The target's N-terminal methionine lay right in the binding site, where both chains of an antibody Fv, VH and VL, met it. The target was a bacterial RelE/ParE family toxin from a type II toxin-antitoxin system. All structures and outcomes here were predicted by models, and none was tested by experiment.

Target sequence: MHELIFTPQADADLREIENNPSQRNILKAVRKCLGLLETNLRHPSLETHEFRSLKGLNGEKVYEAYVQQKTPGAYRVFWYYGPERGMITIVAITPHP

Starting Fv: VH: QVQLQESGPGLVKPSETLSLTCTVSGFSLSRYALHWVRQAPGKGLEWLGVIAFGGLENYNTPFTSRLTISVDTSKNQFSLKLSSVTAADTAVYYCARSSGSALGHWGQGTLVTVSS VL: EIVLTQSPDFQSVTPKEKVTITCRASQSVSSYLHWYQQKPDQSPKLLIKHASELLSGIPSRFSGSGSGTDFTLTINSLEAEDAATYYCQQTDYGPLTFGQGTKLEIK

The predicted pose of the binder on its target:
């Protein structure tokens, strides 16, 4: 179990998806991904791995989780451990670059 | 000023559905994991389940067929329904909010007695 | 399911003595182990999170240690108000589980 902390960028990313009626299915999949990150980081559907080309502000390792969705242009959730133990910081929620 | 308060009937008949509500204040209930925990008289704490971000539900194994946790963000409430109750479901029921990985904020608890 | 076994189940203690309570997990929970105090007719109160992190407002006589499978709660110089039941909890793997509790009484 972890507490989710959203950066201003991640909060804006989520709000953009929430405010787009054509992305209701993506929103549901993103919310499920976030719920799994909160309750079970080891869930296989997350396909969690380190994203080595990005670091947190203090050099934290950034991880990428897959948003399981039915449509092309799959979303990813980028996150790192911290700022405190038992927390994870959501950095971005974006389509695959 | 995080606060949680359980409410519901103190007496439930066997085979009926136990229904409880937790009213919250001082935080956005959509942004935190919300738990139910119970304690039978003179016994230890038993985790029942959680409703997590986005409404993702996760229940303790013995309760998967009987327990539903739900959220109503417009009322600042989350709820528990436990169907087909027996005397074994007599307990104090607590709602709680996460703080990191732990349960940092608890309601005062409400006793539910299952009796004819 | 991760089983948490506390020791002892019950202890009668003289004020100002040091008290040690152990919690053993059936498999590693890393540092996702927390300690709660529950006084009669009250809700549980979080004392220590993540094995050793003392919560704000909790007296410094409380401390926690351990990682993996073996964890300890220590009360250094017990006070009468510390008479309560203490629970460990793991949050590393679902379902979340509590230890069976340790009841402390004052002699």
């Amino acid at each position: 179990m972890h507490e989710l902390i959203f950066t201003p960028q991640a909060d804006a990313d989520l709000r953009e998806i929430e405010n787009n009626p054509s992305q209701r299915n993506i929103l549901k999949a993103v919310r499920k991904c976030l719920g799994l990150l909160e309750t079970n980081l080891r869930h296989p559907s997350l396909e969690t791995h380190e994203f080595r080309s990005l670091k947190g502000l203090n050099g934290e390792k950034v991880y990428e989780a897959y948003v399981q969705q039915k449509t092309p242009g799959a979303y990813r959730v980028f996150w790192y451990y911290g700022p405190e133990r038992g927390m994870i910081t959501i950095v971005a929620i974006t389509p695959h670059p | 000023q995080v606060q949680l308060q359980e409410s519901g009937p103190g007496l439930v008949k066997p085979s009926e559905t136990l229904s409880l509500t937790c009213t919250v204040s001082g935080f956005s209930l959509s942004r935190y994991a919300l738990h139910w925990v119970r304690q039978a008289p003179g016994k230890g704490l038993e985790w029942l389940g959680v409703i997590a971000f986005g409404g993702l539900e996760n229940y303790n194994t013995p309760f998967t067929s009987r327990l539903t946790i739900s959220v109503d963000t417009s009322k600042n409430q989350f709820s528990l329904k436990l169907s087909s109750v027996t005397a074994a479901d007599t307990a104090v029921y607590y709602c709680a909010r996460s703080s990191g990985s732990a349960l940092g904020h608890w309601g005062q608890g409400t006793l539910v007695t299952v009796s004819s | 399911e991760i089983v948490l076994t506390q020791s002892p189940d019950f202890q009668s203690v003289t004020p100002k003595e040091k008290v040690t309570i152990t919690c053993r997990a059936s498999q590693s929970v890393s540092s996702y182990l927390h300690w709660y105090q529950q006084k009669p007719d009250q809700s549980p109160k979080l004392l220590i999170k993540h094995a050793s992190e003392l919560l704000s407002g909790i007296p410094s006589r409380f401390s926690g240690s351990g990682s993996g499978t073996d964890f300890t709660l220590t009360i250094n110089s017990l006070e009468a108000e510390d008479a309560a039941t203490y629970y460990c909890q793991q949050t590393d793997y679902g379902p979340l589980t509590f230890g069976q509790g340790t009841k402390l009484e004052i002699k």

Numbering ran sequentially along each chain, not by an antibody scheme. Each trial was compared with the parent sequence, meaning the best design up to that point.

## Trial 1: VH Gly100Ser

VH Gly100Ser, in CDR-H3, was favored by the calculation and entered the parent sequence. Serine kept the backbone hydrogen bond to target Glu3 and added contact with target Gly86. Filling that small space may have outweighed the packing that VL Thr91 and Leu96 lost against target Met1.

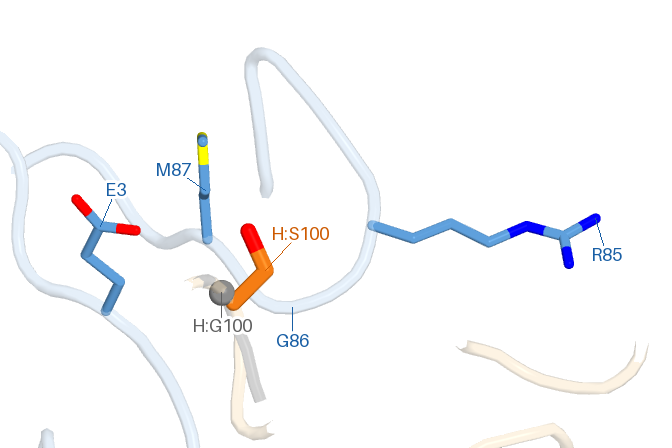
VH Gly100Ser near target Glu3, Arg85, Gly86 and Met87, with the old side chain gray, the new one orange and target residues blue. In every panel, a dashed line is a polar contact in that particular model; some don't hold up in repeat predictions, and the text doesn't count them.

## Trial 2: VH Ser99Asp

The calculation strongly disfavored the neighboring edit, VH Ser99Asp. Serine had grazed target Glu3, whereas aspartate found no lasting partner. Repulsion between the two acids was a likely cause.

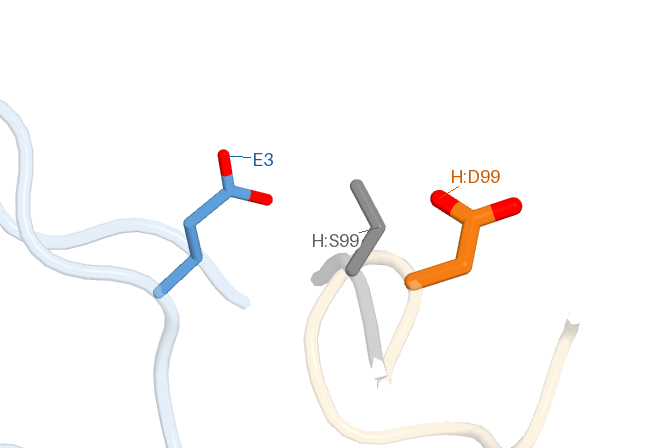
VH Ser99Asp with target Glu3.

## Trial 3: VH Ser100Thr

VH Ser100Thr was disfavored, so serine stayed. Threonine preserved the contacts with target Glu3 and Gly86 and also reached target Met87. Despite the added contact, its branched side chain perhaps fitted less comfortably.

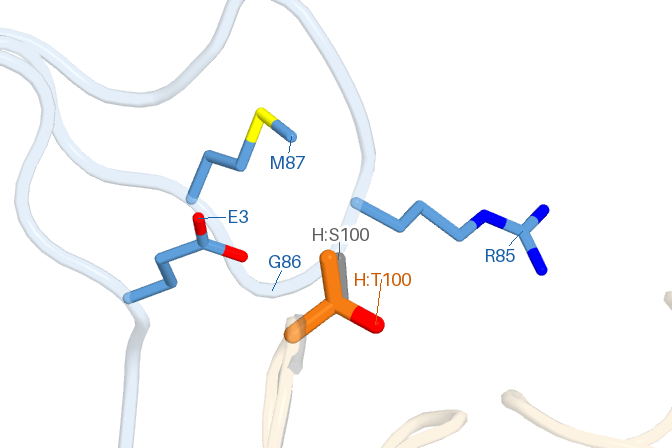
VH Ser100Thr beside target Glu3, Gly86 and Met87.

## Trial 4: VH Gly54Ala

In CDR-H2, VH Gly54Ala was heavily disfavored by the calculation. Glycine had only brushed target Arg31, on a helix, and with alanine the Fv could not be placed reliably. The loop may have needed glycine's backbone flexibility, or lacked room for a methyl group.

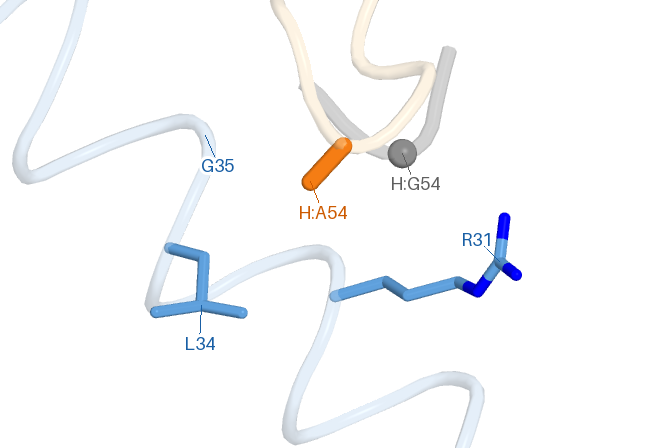
VH Gly54Ala with target Arg31, Leu34 and Gly35.

## Trial 5: VH Ala52Gly and Ser98Asp

Together, VH Ala52Gly and Ser98Asp were strongly disfavored. The CDR-H2 alanine had lightly touched target Gly35, Glu38 and Thr39, and the CDR-H3 serine had skimmed target Met1. No dependable arrangement of the complex emerged, and neither edit could be blamed alone.

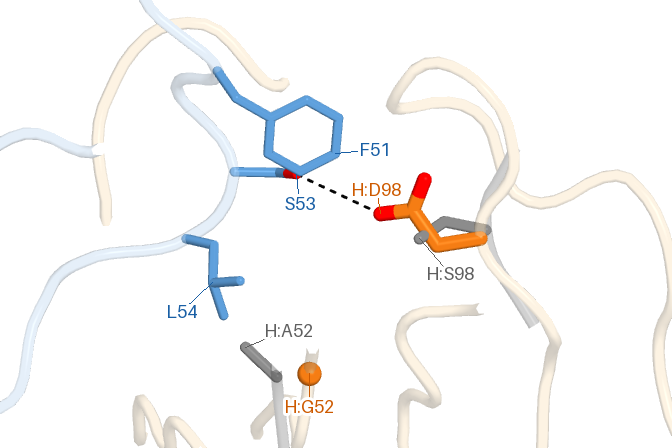
VH Ala52Gly and Ser98Asp, with the old binder laid onto the new pose near target Phe51, Ser53 and Leu54.

## Trial 6: VH Phe53Tyr and VL Ser31Asp

VH Phe53Tyr with VL Ser31Asp was favored by the calculation, and both edits were kept. The CDR-H2 ring still lay against hydrophobic target Leu4, Phe6 and Leu34, and its backbone still bonded to target Glu38, but it traded target Leu14 for Arg31. In CDR-L1, aspartate turned a glancing contact with target Arg85 into a salt bridge, while VL Glu53 lost its own bridge to that arginine. Either edit could have supplied the gain.

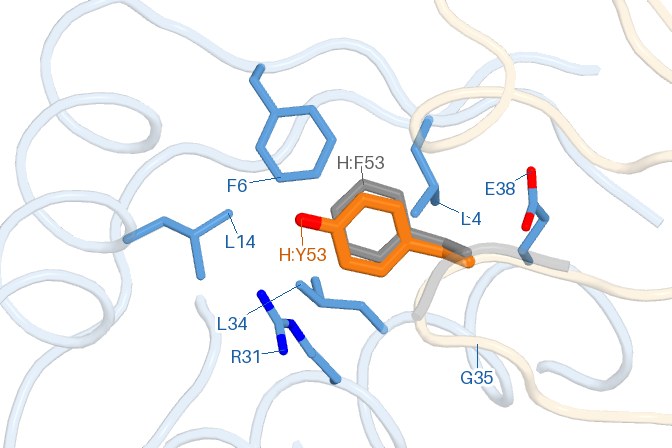
VH Phe53Tyr among target Leu4, Phe6, Leu14, Arg31, Leu34 and Glu38.

## Trial 7: VH Arg31Asp

The charge reversal VH Arg31Asp was sharply disfavored. This CDR-H1 arginine had rested on target Phe6 and formed a salt bridge with target Asp11. Aspartate presumably set acid against acid, and the Fv's position became uncertain.

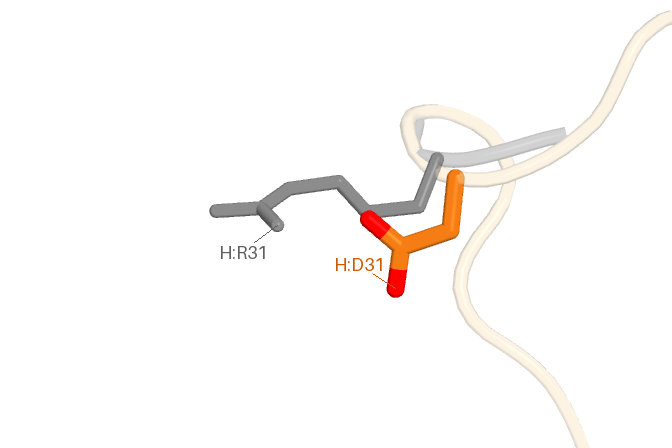
VH Arg31Asp, with the old binder laid onto the new pose and no target residue close enough to draw.

## Trial 8: VH Ala33Asn

VH Ala33Asn, also in CDR-H1, was disfavored by a wide margin. Alanine had sat against target Glu38 while hydrogen bonding to it through the backbone. Asparagine gave no trustworthy model of the complex, suggesting too little room for a larger side chain.

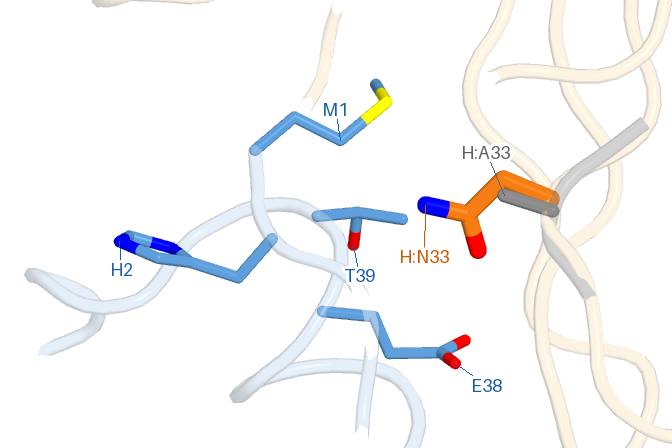
VH Ala33Asn with target Met1, His2, Glu38 and Thr39.

## Trial 9: VL Ser52Asp

VL Ser52Asp was favored by the calculation and joined the parent sequence. This CDR-L2 serine had made no stable contact, but aspartate formed a salt bridge with target Arg85. VL His50 and Glu53 also gained contacts with that loop arginine, whose positive charge seemed able to engage several acids.

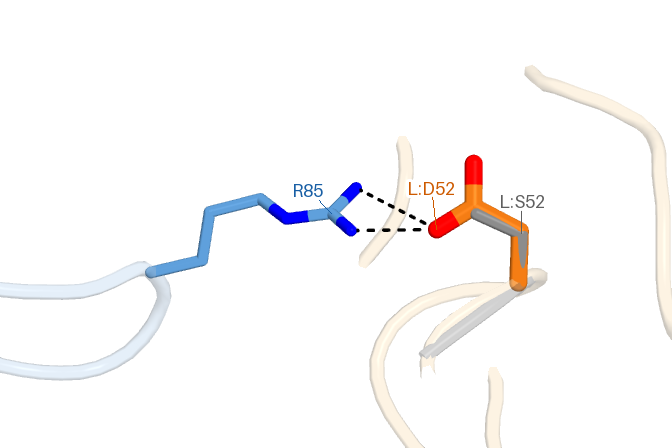
VL Ser52Asp with target Arg85.

## Trial 10: VH Glu57Thr and VL Tyr93Glu

The pair VH Glu57Thr and VL Tyr93Glu was favored and carried forward. VH position 57, in CDR-H2, had no persistent target contact before or after. In CDR-L3, tyrosine had leaned on target Arg42, which glutamate only grazed. Longer-range charge attraction was possible, but the contacts did not explain the gain.

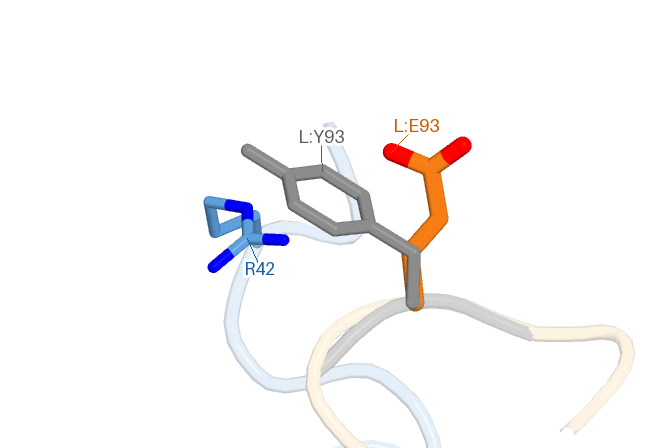
VL Tyr93Glu with target Arg42.

## Trial 11: VH Ala33Gly and Ser100Lys

Combining VH Ala33Gly with Ser100Lys was disfavored by the calculation. Glycine kept the backbone bond to target Glu38 but lost the packing. Lysine added a salt bridge to target Glu84 and contact with target Met87. Elsewhere, VH Arg31 let go of target Phe6 and Asp11, and VH Asn58 of target Thr39. These losses may have outweighed the gains, though the edits were not separated.

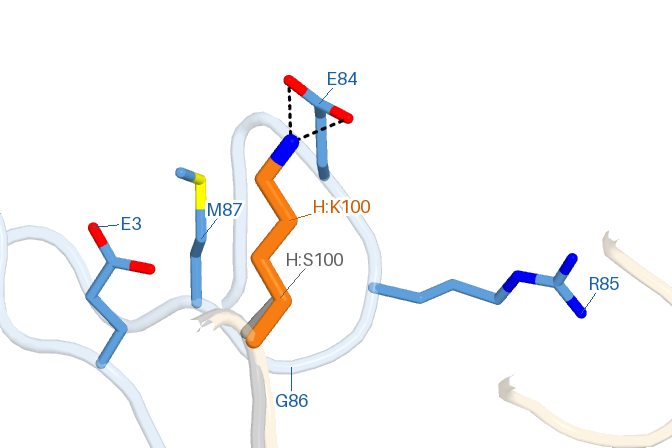
VH Ser100Lys near target Glu3, Glu84, Gly86 and Met87.

## Trial 12: VH Ala33Glu and VL Asp31Ser

VH Ala33Glu plus the reversion VL Asp31Ser was strongly disfavored. The Fv docked differently, with the glutamate against target Phe51 instead of Glu38, and VL position 31 no longer bridged to target Arg85. Crowding and repulsion at target Glu38 plausibly contributed, as could the missing bridge.

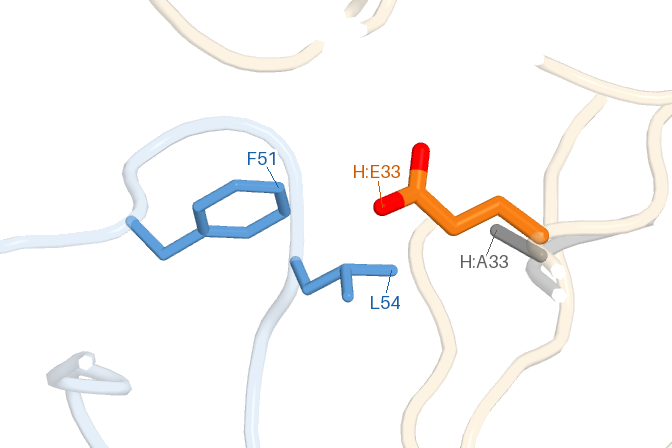
VH Ala33Glu, with the old binder laid onto the new pose near target Phe51 and Leu54.

## Trial 13: VL Tyr32Ser and Leu55Glu

VL Tyr32Ser and Leu55Glu made a pair that the calculation disfavored. The CDR-L1 tyrosine had packed against target His2 and hydrogen bonded to it, and the shorter serine did neither. VL position 55, in CDR-L2, had no steady contact either way, so the missing ring was the likelier, though unproven, cause.

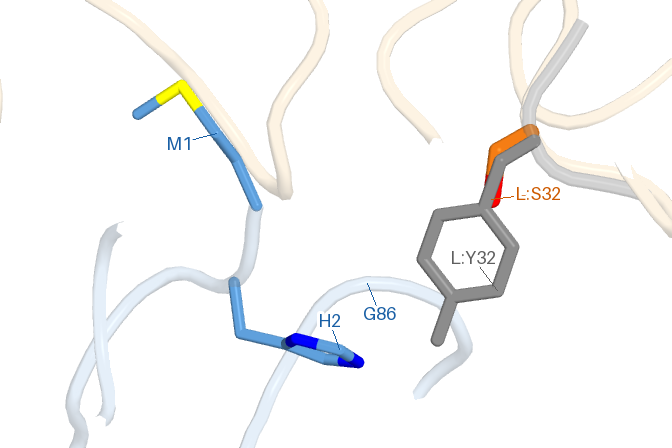
VL Tyr32Ser with target Met1, His2 and Gly86.

## Trial 14: VL Glu53Arg

VL Glu53Arg, in CDR-L2, was disfavored. In the parent sequence, glutamate bridged to target Arg85 despite lying near target Glu84. Arginine paired with target Glu84 instead, which suggested that Arg85 was the more valuable partner.

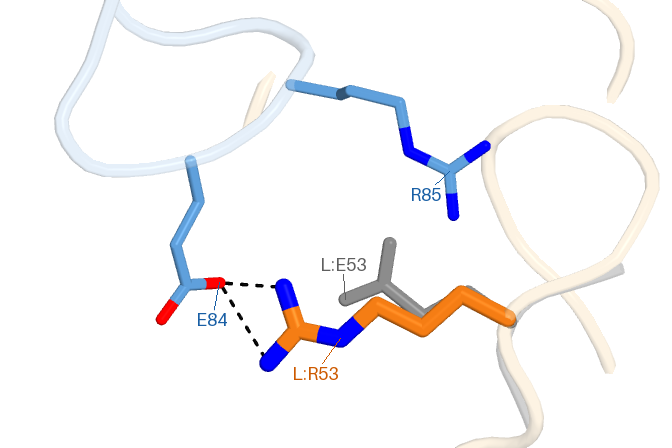
VL Glu53Arg with target Glu84 and Arg85.

## Trial 15: VL His50Trp

In the same loop, VL His50Trp was disfavored by the calculation. Tryptophan retained histidine's contacts with target Arg85, added a hydrogen bond to its backbone and reached target Gly86. These contacts left the outcome unexplained.

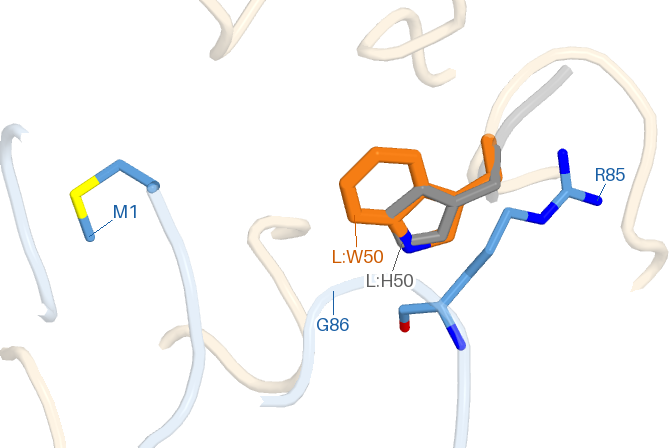
VL His50Trp with target Met1, Arg85 and Gly86.

## The resulting design

The best design came from trial 10 and was strongly favored over the start. It carried VH Phe53Tyr, Glu57Thr and Gly100Ser, with VL Ser31Asp, Ser52Asp and Tyr93Glu.

Final Fv: VH: QVQLQESGPGLVKPSETLSLTCTVSGFSLSRYALHWVRQAPGKGLEWLGVIAYGGLTNYNTPFTSRLTISVDTSKNQFSLKLSSVTAADTAVYYCARSSSSALGHWGQGTLVTVSS VL: EIVLTQSPDFQSVTPKEKVTITCRASQSVSDYLHWYQQKPDQSPKLLIKHADELLSGIPSRFSGSGSGTDFTLTINSLEAEDAATYYCQQTDEGPLTFGQGTKLEIK

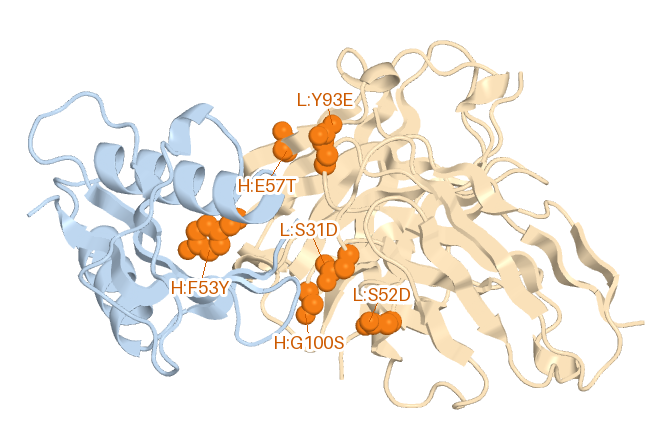
The final complex, with the target pale blue, the binder pale orange and side chains that differ from the start as orange spheres.

## What the target wanted

The predictions favored matched charges: acids at VL 31, 52 and 53 around target Arg85, and arginine at VH 31 opposite target Asp11. The best design set tyrosines at VH 53, on the hydrophobic patch, and VL 32, on target His2. Its unedited VL Asp92 paired with target Arg42, while VH Ser101 and VL Thr91 and Leu96 held target Met1.

Small residues were preferred at close approaches: alanine at VH 33, glycine at VH 54 and serine at VH 100. The predictions argued against acids at VH 31 or 99, arginine at VL 53, and extra bulk at those small positions or VL 50, even when it added contacts.